# A nanobody against a Sphingobium acyl carrier protein

Target, an acyl carrier protein from Sphingobium: MARGGDIGMADVAALFADVFGIPAETVESATSADDVGTWDSMGHLVLIQTIEERFRITLEMNEMFEIVDAGSALTVLQRHGASGHA

Starting binder, a nanobody (VHH): EVQLLESGGGLVQAGDSLRLSCAASGRTFSIRAMGWFRQAPGKEREFVAAINLRFDFAYYADSVKGRFTISRDNAKNTVYLQMNSLKPEDTAIYYCAAKASRGAGLFEVPESLDYWGQGTQVTVSS

The two are predicted to dock like this:
């Protein structure tokens, strides 16, 4: 089944579509709150909760701070996925 | 194109409080985070606190957690560092720093930051 190396931008795009209600195909690495009107303070909390639930991880405070666009979200997810079976 | 101006430093006694301000000017809409570092004589700069300007999410170094509070005033493009229960170990030059919306790296890493103020001296006597 999926390991950390399986997480890619498509996974982040699907996540953004579900959380923010935007088309997955519009999501790029640079997609940020400047591009997504529903990504306000509450939207950020929902994104964090959805990440933790869907990927079964616990984000650290500095990781929650680090997530500011789809690219940084992917980076954080891959970091957790890469270490998930060690 | 972003300039940061710190103020509020000075000489205080242990146990006192002090509030630092950092006013940002220029293309401030491009900044996603602002925060504070400090550097004591003979030491490397160390992270103190940061705030995400979009979500108002704050993060602190362990050494100041519970004593320092970072906040901001959107109307003035100003970030504040409220420093309570000051100790002699808090003596340092305090630098304001800012990170652009697409800048790489963690805020805690000084080399990843795009804009710096000139610093303001805080001296805490025992």
């Amino acid at each position: 089944m999926a390991r950390g190396g399986d997480i890619g931008m498509a996974d982040v795009a699907a996540l953004f579509a579900d959380v923010f209600g935007i088309p997955a195909e519009t999501v790029e690495s640079a997609t940020s709150a400047d591009d997504v009107g529903t990504w306000d303070s509450m939207g950020h909390l929902v994104l964090i909760q959805t990440i933790e639930e869907r990927f079964r991880i616990t984000l650290e405070m500095n990781e929650m701070f680090e997530i500011v666009d789809a690219g940084s979200a992917l980076t954080v997810l891959q970091r957790h996925g890469a270490s998930g079976h060690a | 194109e972003v300039q940061l101006l710190e103020s509020g430093g000075g000489l205080v006694q242990a146990g006192d409080s002090l509030r630092l301000s950092c006013a940002a000017s220029g293309r401030t809409f491009s900044i996603r985070a602002m925060g504070w570092f400090r550097q004591a004589p003979g030491k490397e700069r160390e992270f103190v606190a940061a705030i995400n300007l979009r979500f108002d999410f704050a993060y602190y170094a362990d050494s100041v957690k519970g004593r320092f509070t970072i906040s901001r005033d959107n109307a003035k493009n100003t970030v504040y560092l409220q420093m309570n229960s000051l100790k002699p170990e808090d003596t340092a030059i305090y630098y304001c720093a800012a990170k652009a919306s697409r800048g790489a790296g963690l805020f805690e890493v000084p080399e990843s930051l795009d804009y710096w103020g000139q610093g303001t001296q805080v001296t805490v006597s025992s």

The site combined helical target residues, including H44 and the stretch from M61 to E66, with loop residues such as A33, D34, W39 and D40. The starting binder approached it mainly through CDR2, and its A33, A50, N52, F57 and Y59 surrounded target F65.

Numbering is sequential along each chain, rather than by an antibody scheme, and residues belong to the binder unless marked as the target's. All structures and binding outcomes here were computed, and none was measured. Each mutant was built on the running best and compared with it.

## 1. L106F

In CDR3, L106 lay against target E66. Replacing it with phenylalanine left predicted affinity about level. The ring extended to target V76 and R79, and R102 gained a hydrogen bond to the backbone of target A30, but the extra contacts brought no clear advantage. The starting design remained the running best.

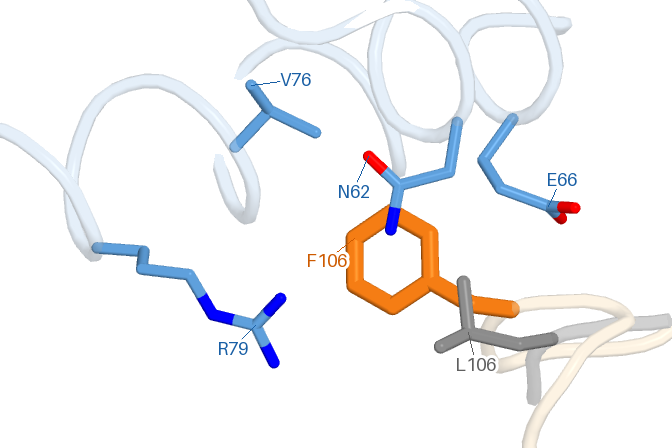
L106F, with the old side chain in gray, the new one in orange and target N62, E66, V76 and R79 in blue. Only one of the repeated predictions is pictured each time, with dashes for its possible hydrogen bonds; the discussion ignores those that don't recur across predictions.

## 2. R54Y

R54, in CDR2, touched target A33 and formed a salt bridge with target D34. The tyrosine mutant performed about equally in silico and was not kept. Y54 touched both residues and hydrogen-bonded to the aspartate, while N52 gained a hydrogen bond to the backbone of target F65. These polar contacts may have offset the lost charge pair.

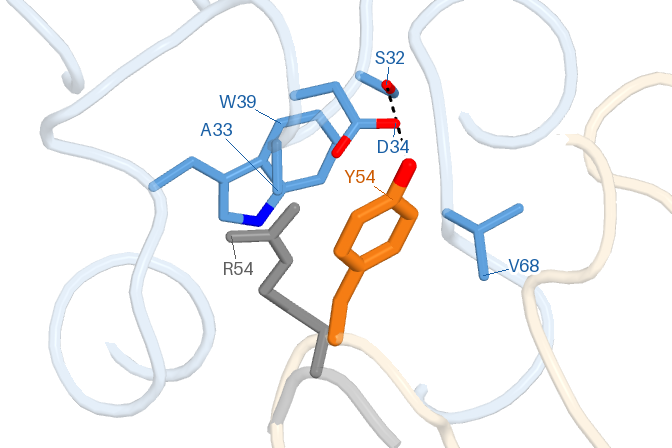
R54Y beside target A33, D34 and W39.

## 3. A33M and L106Y

A33, in CDR1, rested on target F65, and L106 on target E66. With both enlarged, predicted affinity fell, and the pair was dropped. The mutant could not be placed reliably on the target. Methionine may have crowded the phenylalanine, although the tyrosine could also have been responsible.

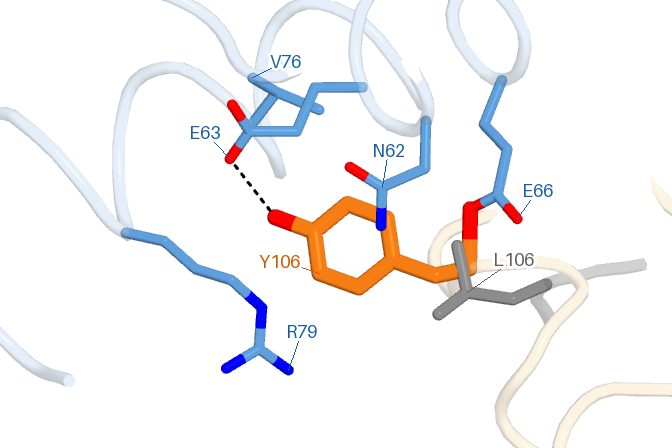
L106Y beside target N62, E63, E66 and R79.

## 4. S101K and L106F

In CDR3, S101 had no stable contact with the target, while L106 touched target E66. This mutant outperformed the starting design in silico and became the running best.

K101 formed a salt bridge with target D34, and F106 lay across target N62, E63, E66 and R79. R32 and K99 gained salt bridges to target E66, and R54 a hydrogen bond to the backbone of target A33. Since L106F alone had been neutral, the lysine probably made the difference, by itself or together with the ring. Its positive charge suited this acidic surface.

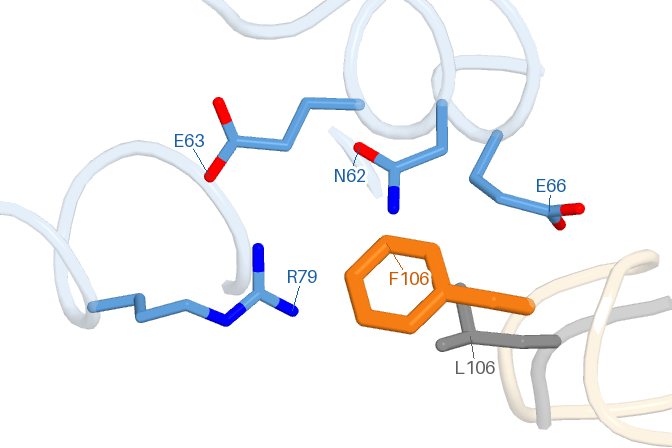
L106F beside target N62, E63, E66 and R79.

## 5. R54S

R54 now leaned on target A33 and hydrogen-bonded to its backbone. Shortening it to serine scarcely changed predicted affinity, and arginine was retained. S54 only grazed the alanine, which suggested that the long side chain was dispensable, perhaps because K101 already paired with target D34.

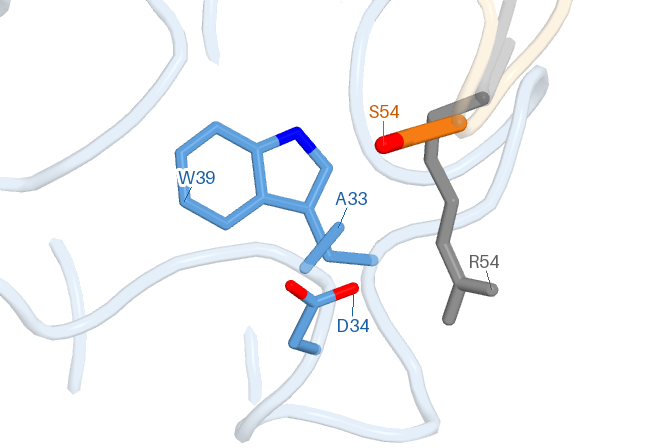
R54S beside target A33, D34 and W39.

## 6. G105R

G105, in CDR3, made only glancing contact with target E66. With arginine there, predicted affinity fell steeply, and the mutation was discarded. No dependable model of the complex emerged. Glycine allows backbone angles that other residues disfavor, so the loop may have needed it more than it needed another positive charge.

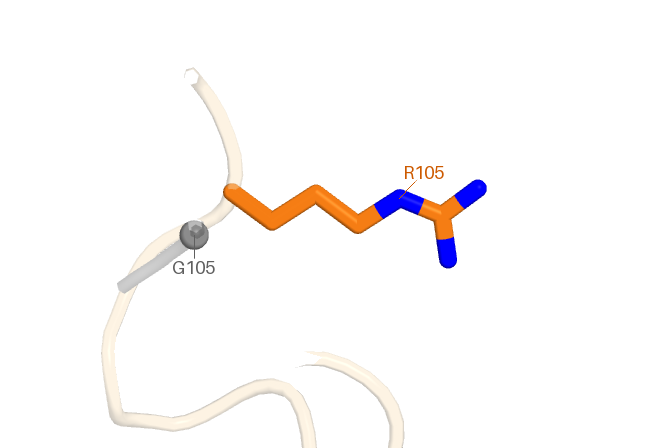
G105R, with no target residue near enough to be drawn.

## 7. F55L and Y59L

In CDR2, F55 touched target A33, W39, D40, S41 and H44, and its backbone hydrogen-bonded to target S41. Y59 covered target M61, N62 and F65. Predicted affinity rose with the two leucines, and this mutant became the running best.

L55 kept the backbone bond and its packing against target W39, D40 and H44, while L59 had the same partners as the tyrosine. Smaller side chains may have let the loop sit more comfortably, but the contacts did not explain the gain or show which mutation supplied it.

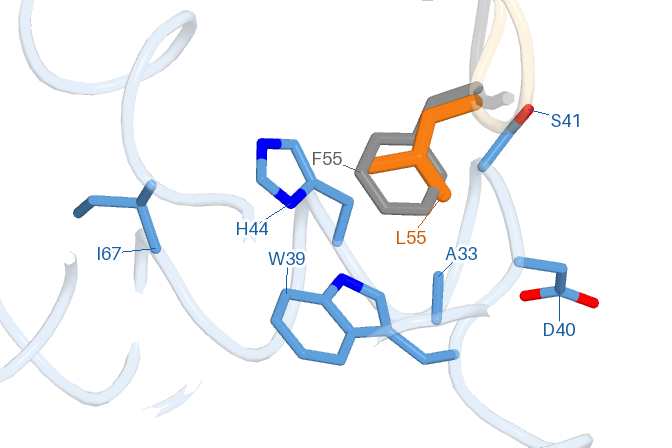
F55L beside target W39, D40, S41 and H44.

## 8. N52L

N52, in CDR2, lightly brushed target F65 and V68. The leucine mutant underperformed by a wide margin in silico and was set aside. L52 packed against both residues, yet F57 lost target M61, and target E66 lost its salt bridge with K99 and its hydrogen bond to the F107 backbone. The branched, nonpolar side chain probably displaced its neighbors at a cost exceeding any local gain.

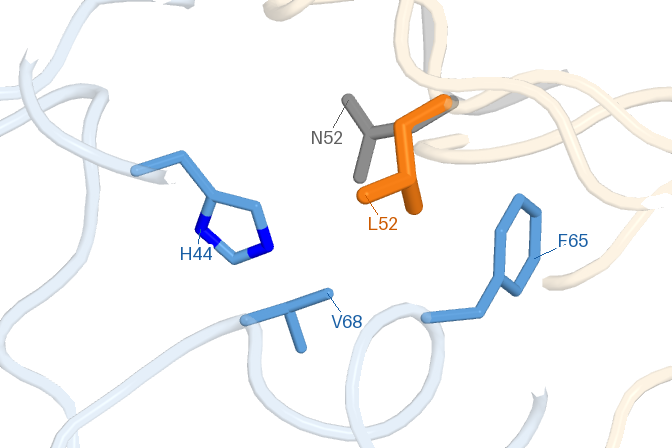
N52L beside target H44, F65 and V68.

## 9. L55F and K101P

L55 lay against target W39, D40 and H44, and K101 paired with target D34. Together, the mutations caused a large fall in predicted affinity, and neither was kept. F55 recovered its earlier contacts, but P101 held none steadily, and F57 lost target H44. The missing salt bridge and proline's constraint on the loop were plausible causes, though the returning ring may have contributed.

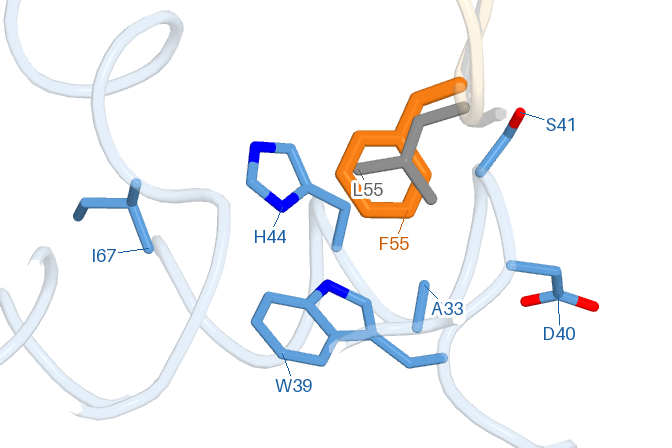
L55F beside target A33, W39, D40 and H44.

## 10. R54L

R54 touched target A33 and hydrogen-bonded to the backbones of target A33 and W39. Predicted affinity fell with leucine, so arginine stayed. L54 contacted target V68 instead, and L55 lost target D40, although N52 gained a hydrogen bond to the backbone of target F65. Because serine and tyrosine had been tolerated earlier, the likely problem was a wholly nonpolar side chain beside a polar loop.

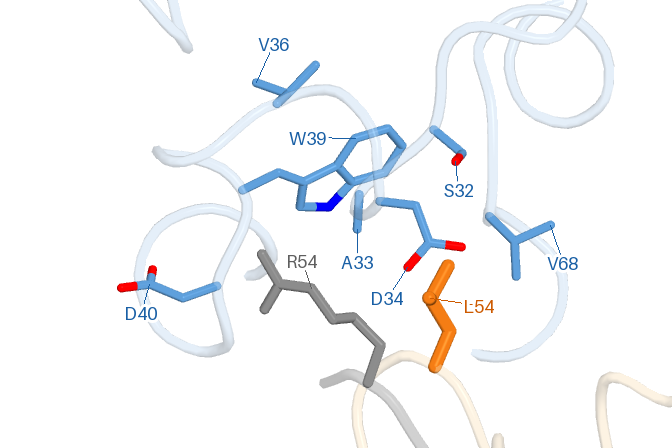
R54L beside target A33, D34, W39 and V68.

## 11. F57I and F106Y

F57, in CDR2, packed among target H44, M61, M64 and F65, while F106 covered target N62, E63, E66 and R79. The mutant greatly underperformed in silico and was not carried forward.

I57 retained only target H44. Y106 kept the old ring's partners and added a hydrogen bond to target R79, while E108 lost target N62. Withdrawal from the hydrophobic patch at position 57 seemed the likelier cause, but the mutations were not tested separately.

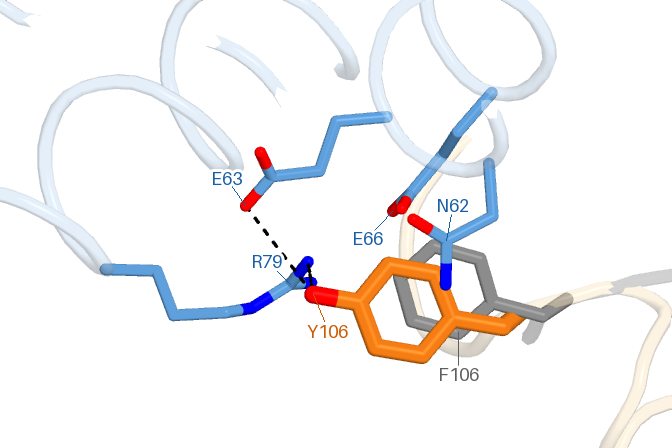
F106Y beside target N62, E63, E66 and R79.

## 12. A50G and I51L

In CDR2, A50 pressed against target F65, which I51 only skimmed. Predicted affinity fell sharply for this pair, leaving the running best unchanged. Both G50 and L51 made just marginal contact with the ring. Removing the alanine methyl may have left a gap, or either mutation may have unsettled the strand supporting CDR2.

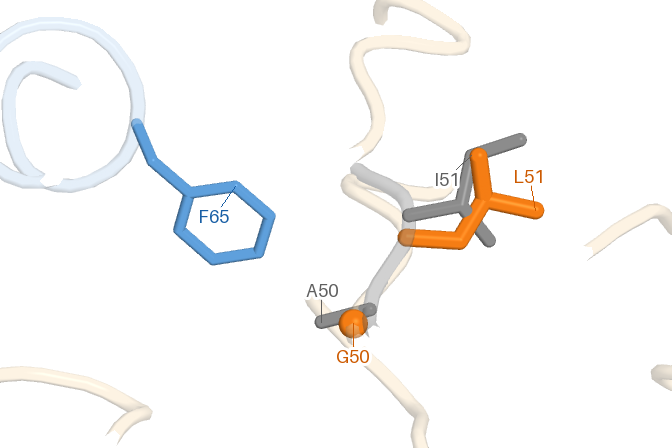
A50G and I51L beside target F65.

## 13. F106I and F107Y

F106 spanned target N62, E63, E66 and R79. Its CDR3 neighbor F107 packed against target F65 and made a backbone hydrogen bond to target E66. In silico, the mutant underperformed heavily, and it was dropped.

I106 had no lasting contact, and Y107 kept its packing but lost the hydrogen bond. The links from K99 to target E66, L55 to target S41 and R32 to target V68 also disappeared, though R32 gained a salt bridge with target D34. Such scattered changes suggested a shifted binder, for which either mutation could have been responsible.

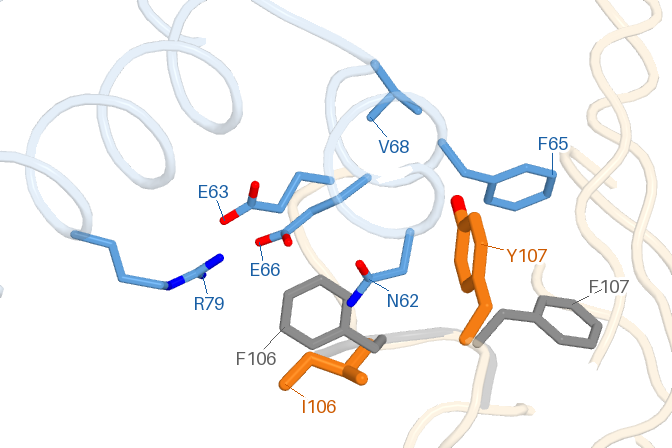
F106I and F107Y beside target N62, F65, E66 and R79.

## 14. F57Y and G105K

F57 sat among target H44, M61, M64 and F65, and G105 lay at the fringe of target E66. Predicted affinity fell markedly, and both mutations were discarded. The binding orientation became uncertain. Lysine may have disturbed CDR3, as suspected for arginine, while tyrosine may have brought a hydroxyl into nonpolar surroundings.

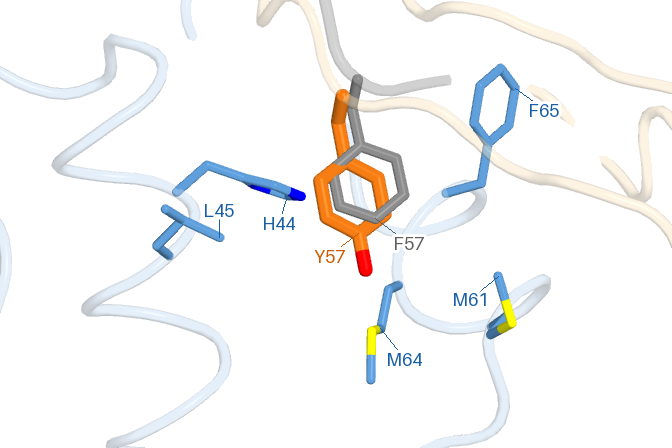
F57Y beside target H44, M61, M64 and F65.

## 15. R54H and F106T

R54 hydrogen-bonded to the backbones of target A33 and W39, and F106 rested on target N62, E63, E66 and R79. The result was a large fall in predicted affinity, and the running best stood.

H54 merely touched target A33, and T106 hardly reached target N62 and E66. K99 and F107 lost their bonds to target E66, and E108 lost target N62. The resemblance to mutant 13 hinted that the ring at 106 braced CDR3, although histidine's share remained unknown.

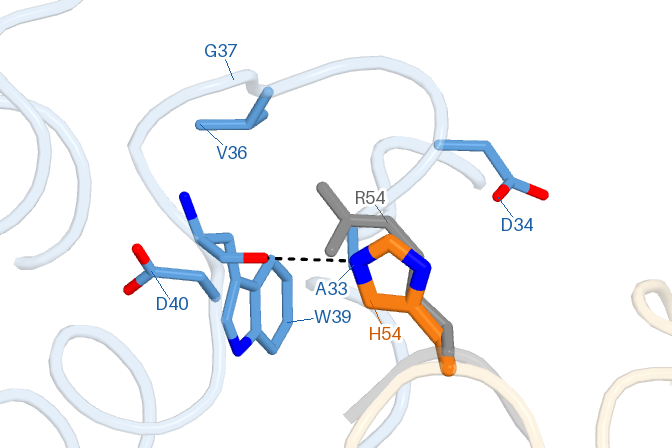
R54H beside target A33, D34 and W39.

## 16. L55Q

L55 packed against target W39, D40 and H44, with a backbone hydrogen bond to target S41. The glutamine mutant outperformed the running best in silico and replaced it.

Q55 kept only target H44, but F57 now reached target L45, and N52 hydrogen-bonded to the backbone of target F65. That bond had also appeared in mutants 2 and 10 without an overall benefit. A flexible, polar side chain may have suited this edge of the site and let F57 settle further in.

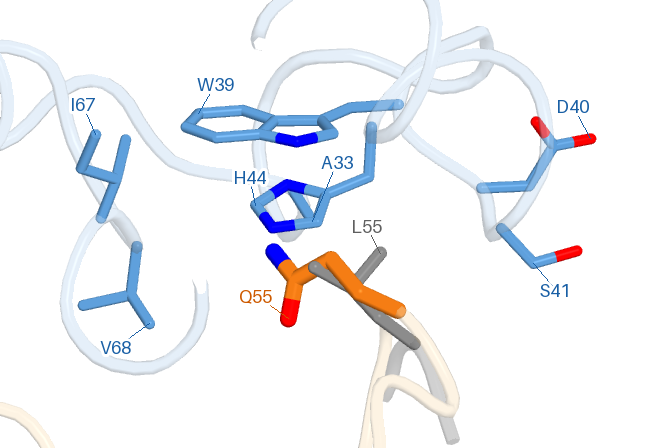
L55Q beside target W39, D40, S41 and H44.

## 17. I51F and F57Y

I51 had only slight contact with target F65, whereas F57 nestled among target H44, L45, M61, M64 and F65. Predicted affinity fell steeply, and the pair was not kept. The modelled complex was too uncertain to yield contacts. A ring at 51 may have strained the nanobody's own packing, and F57Y again came under suspicion without being isolated.

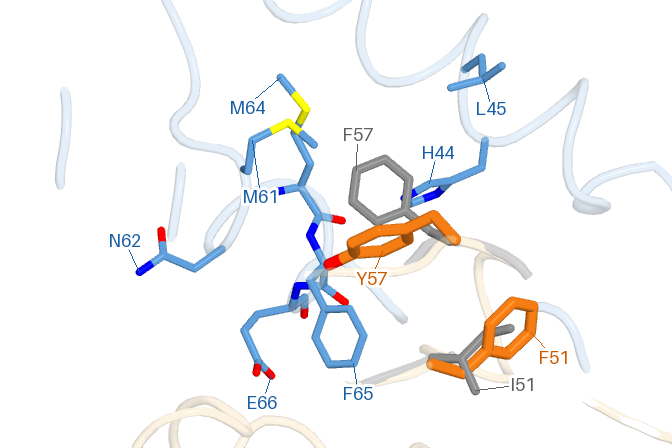
F57Y and I51F, laid onto the earlier design's pose, beside target H44, L45, M61, M64 and F65.

## 18. F57H

Here F57, packed against target H44, L45, M61, M64 and F65, was changed alone. The histidine mutant underperformed severely in silico, and phenylalanine stayed. No reliable binding arrangement was found. Taken with the isoleucine and tyrosine mutants, this suggested that the patch preferred a ring that was both flat and nonpolar.

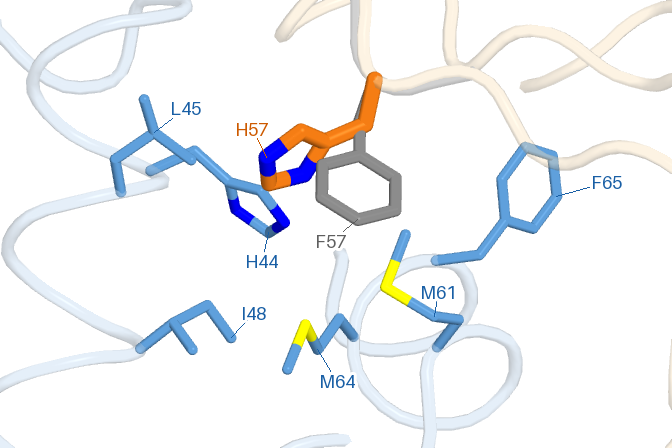
F57H, laid onto the earlier design's pose, beside target H44, L45, M61, M64 and F65.

## The best design

Mutant 16 was the best overall, carrying F55Q, Y59L, S101K and L106F relative to the start. It far outperformed the starting design in silico, and its interface was predicted with confidence.

Final sequence: EVQLLESGGGLVQAGDSLRLSCAASGRTFSIRAMGWFRQAPGKEREFVAAINLRQDFALYADSVKGRFTISRDNAKNTVYLQMNSLKPEDTAIYYCAAKAKRGAGFFEVPESLDYWGQGTQVTVSS

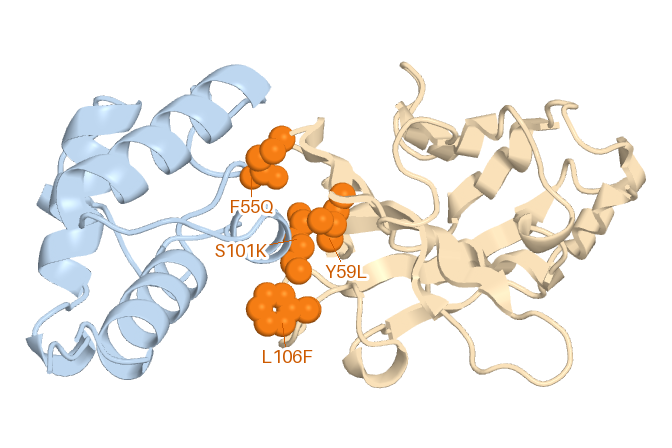
The final complex, with the target in pale blue, the binder in pale orange and the side chains that differ from the start as orange spheres.

## What this target wants from a binder

The predictions favored a close, largely nonpolar enclosure for target F65, built from small A33 and A50 together with F57, L59 and F107. Phenylalanine at 57 also reached target L45, M61 and M64, while asparagine at 52 supplied a hydrogen bond to the target backbone.

Around this core, the favored design matched acids with bases: K101 and R54 faced target D34, and R32 and K99 faced target E66. F106 lay across the helix bearing target N62, E63 and E66. Position 55 did best with glutamine, and position 54 accepted arginine, serine or tyrosine.

The predictions disfavored leucine at 52 or 54, histidine at 57 and arginine in place of G105. Paired mutations gave less certain warnings against other replacements at 57 or 105, changes at 33, 50, 51 or 107, proline at 101, and isoleucine or threonine at 106. Throughout, a side chain's own contacts were an incomplete guide to predicted affinity, and what happened to its neighbors appeared to matter as well.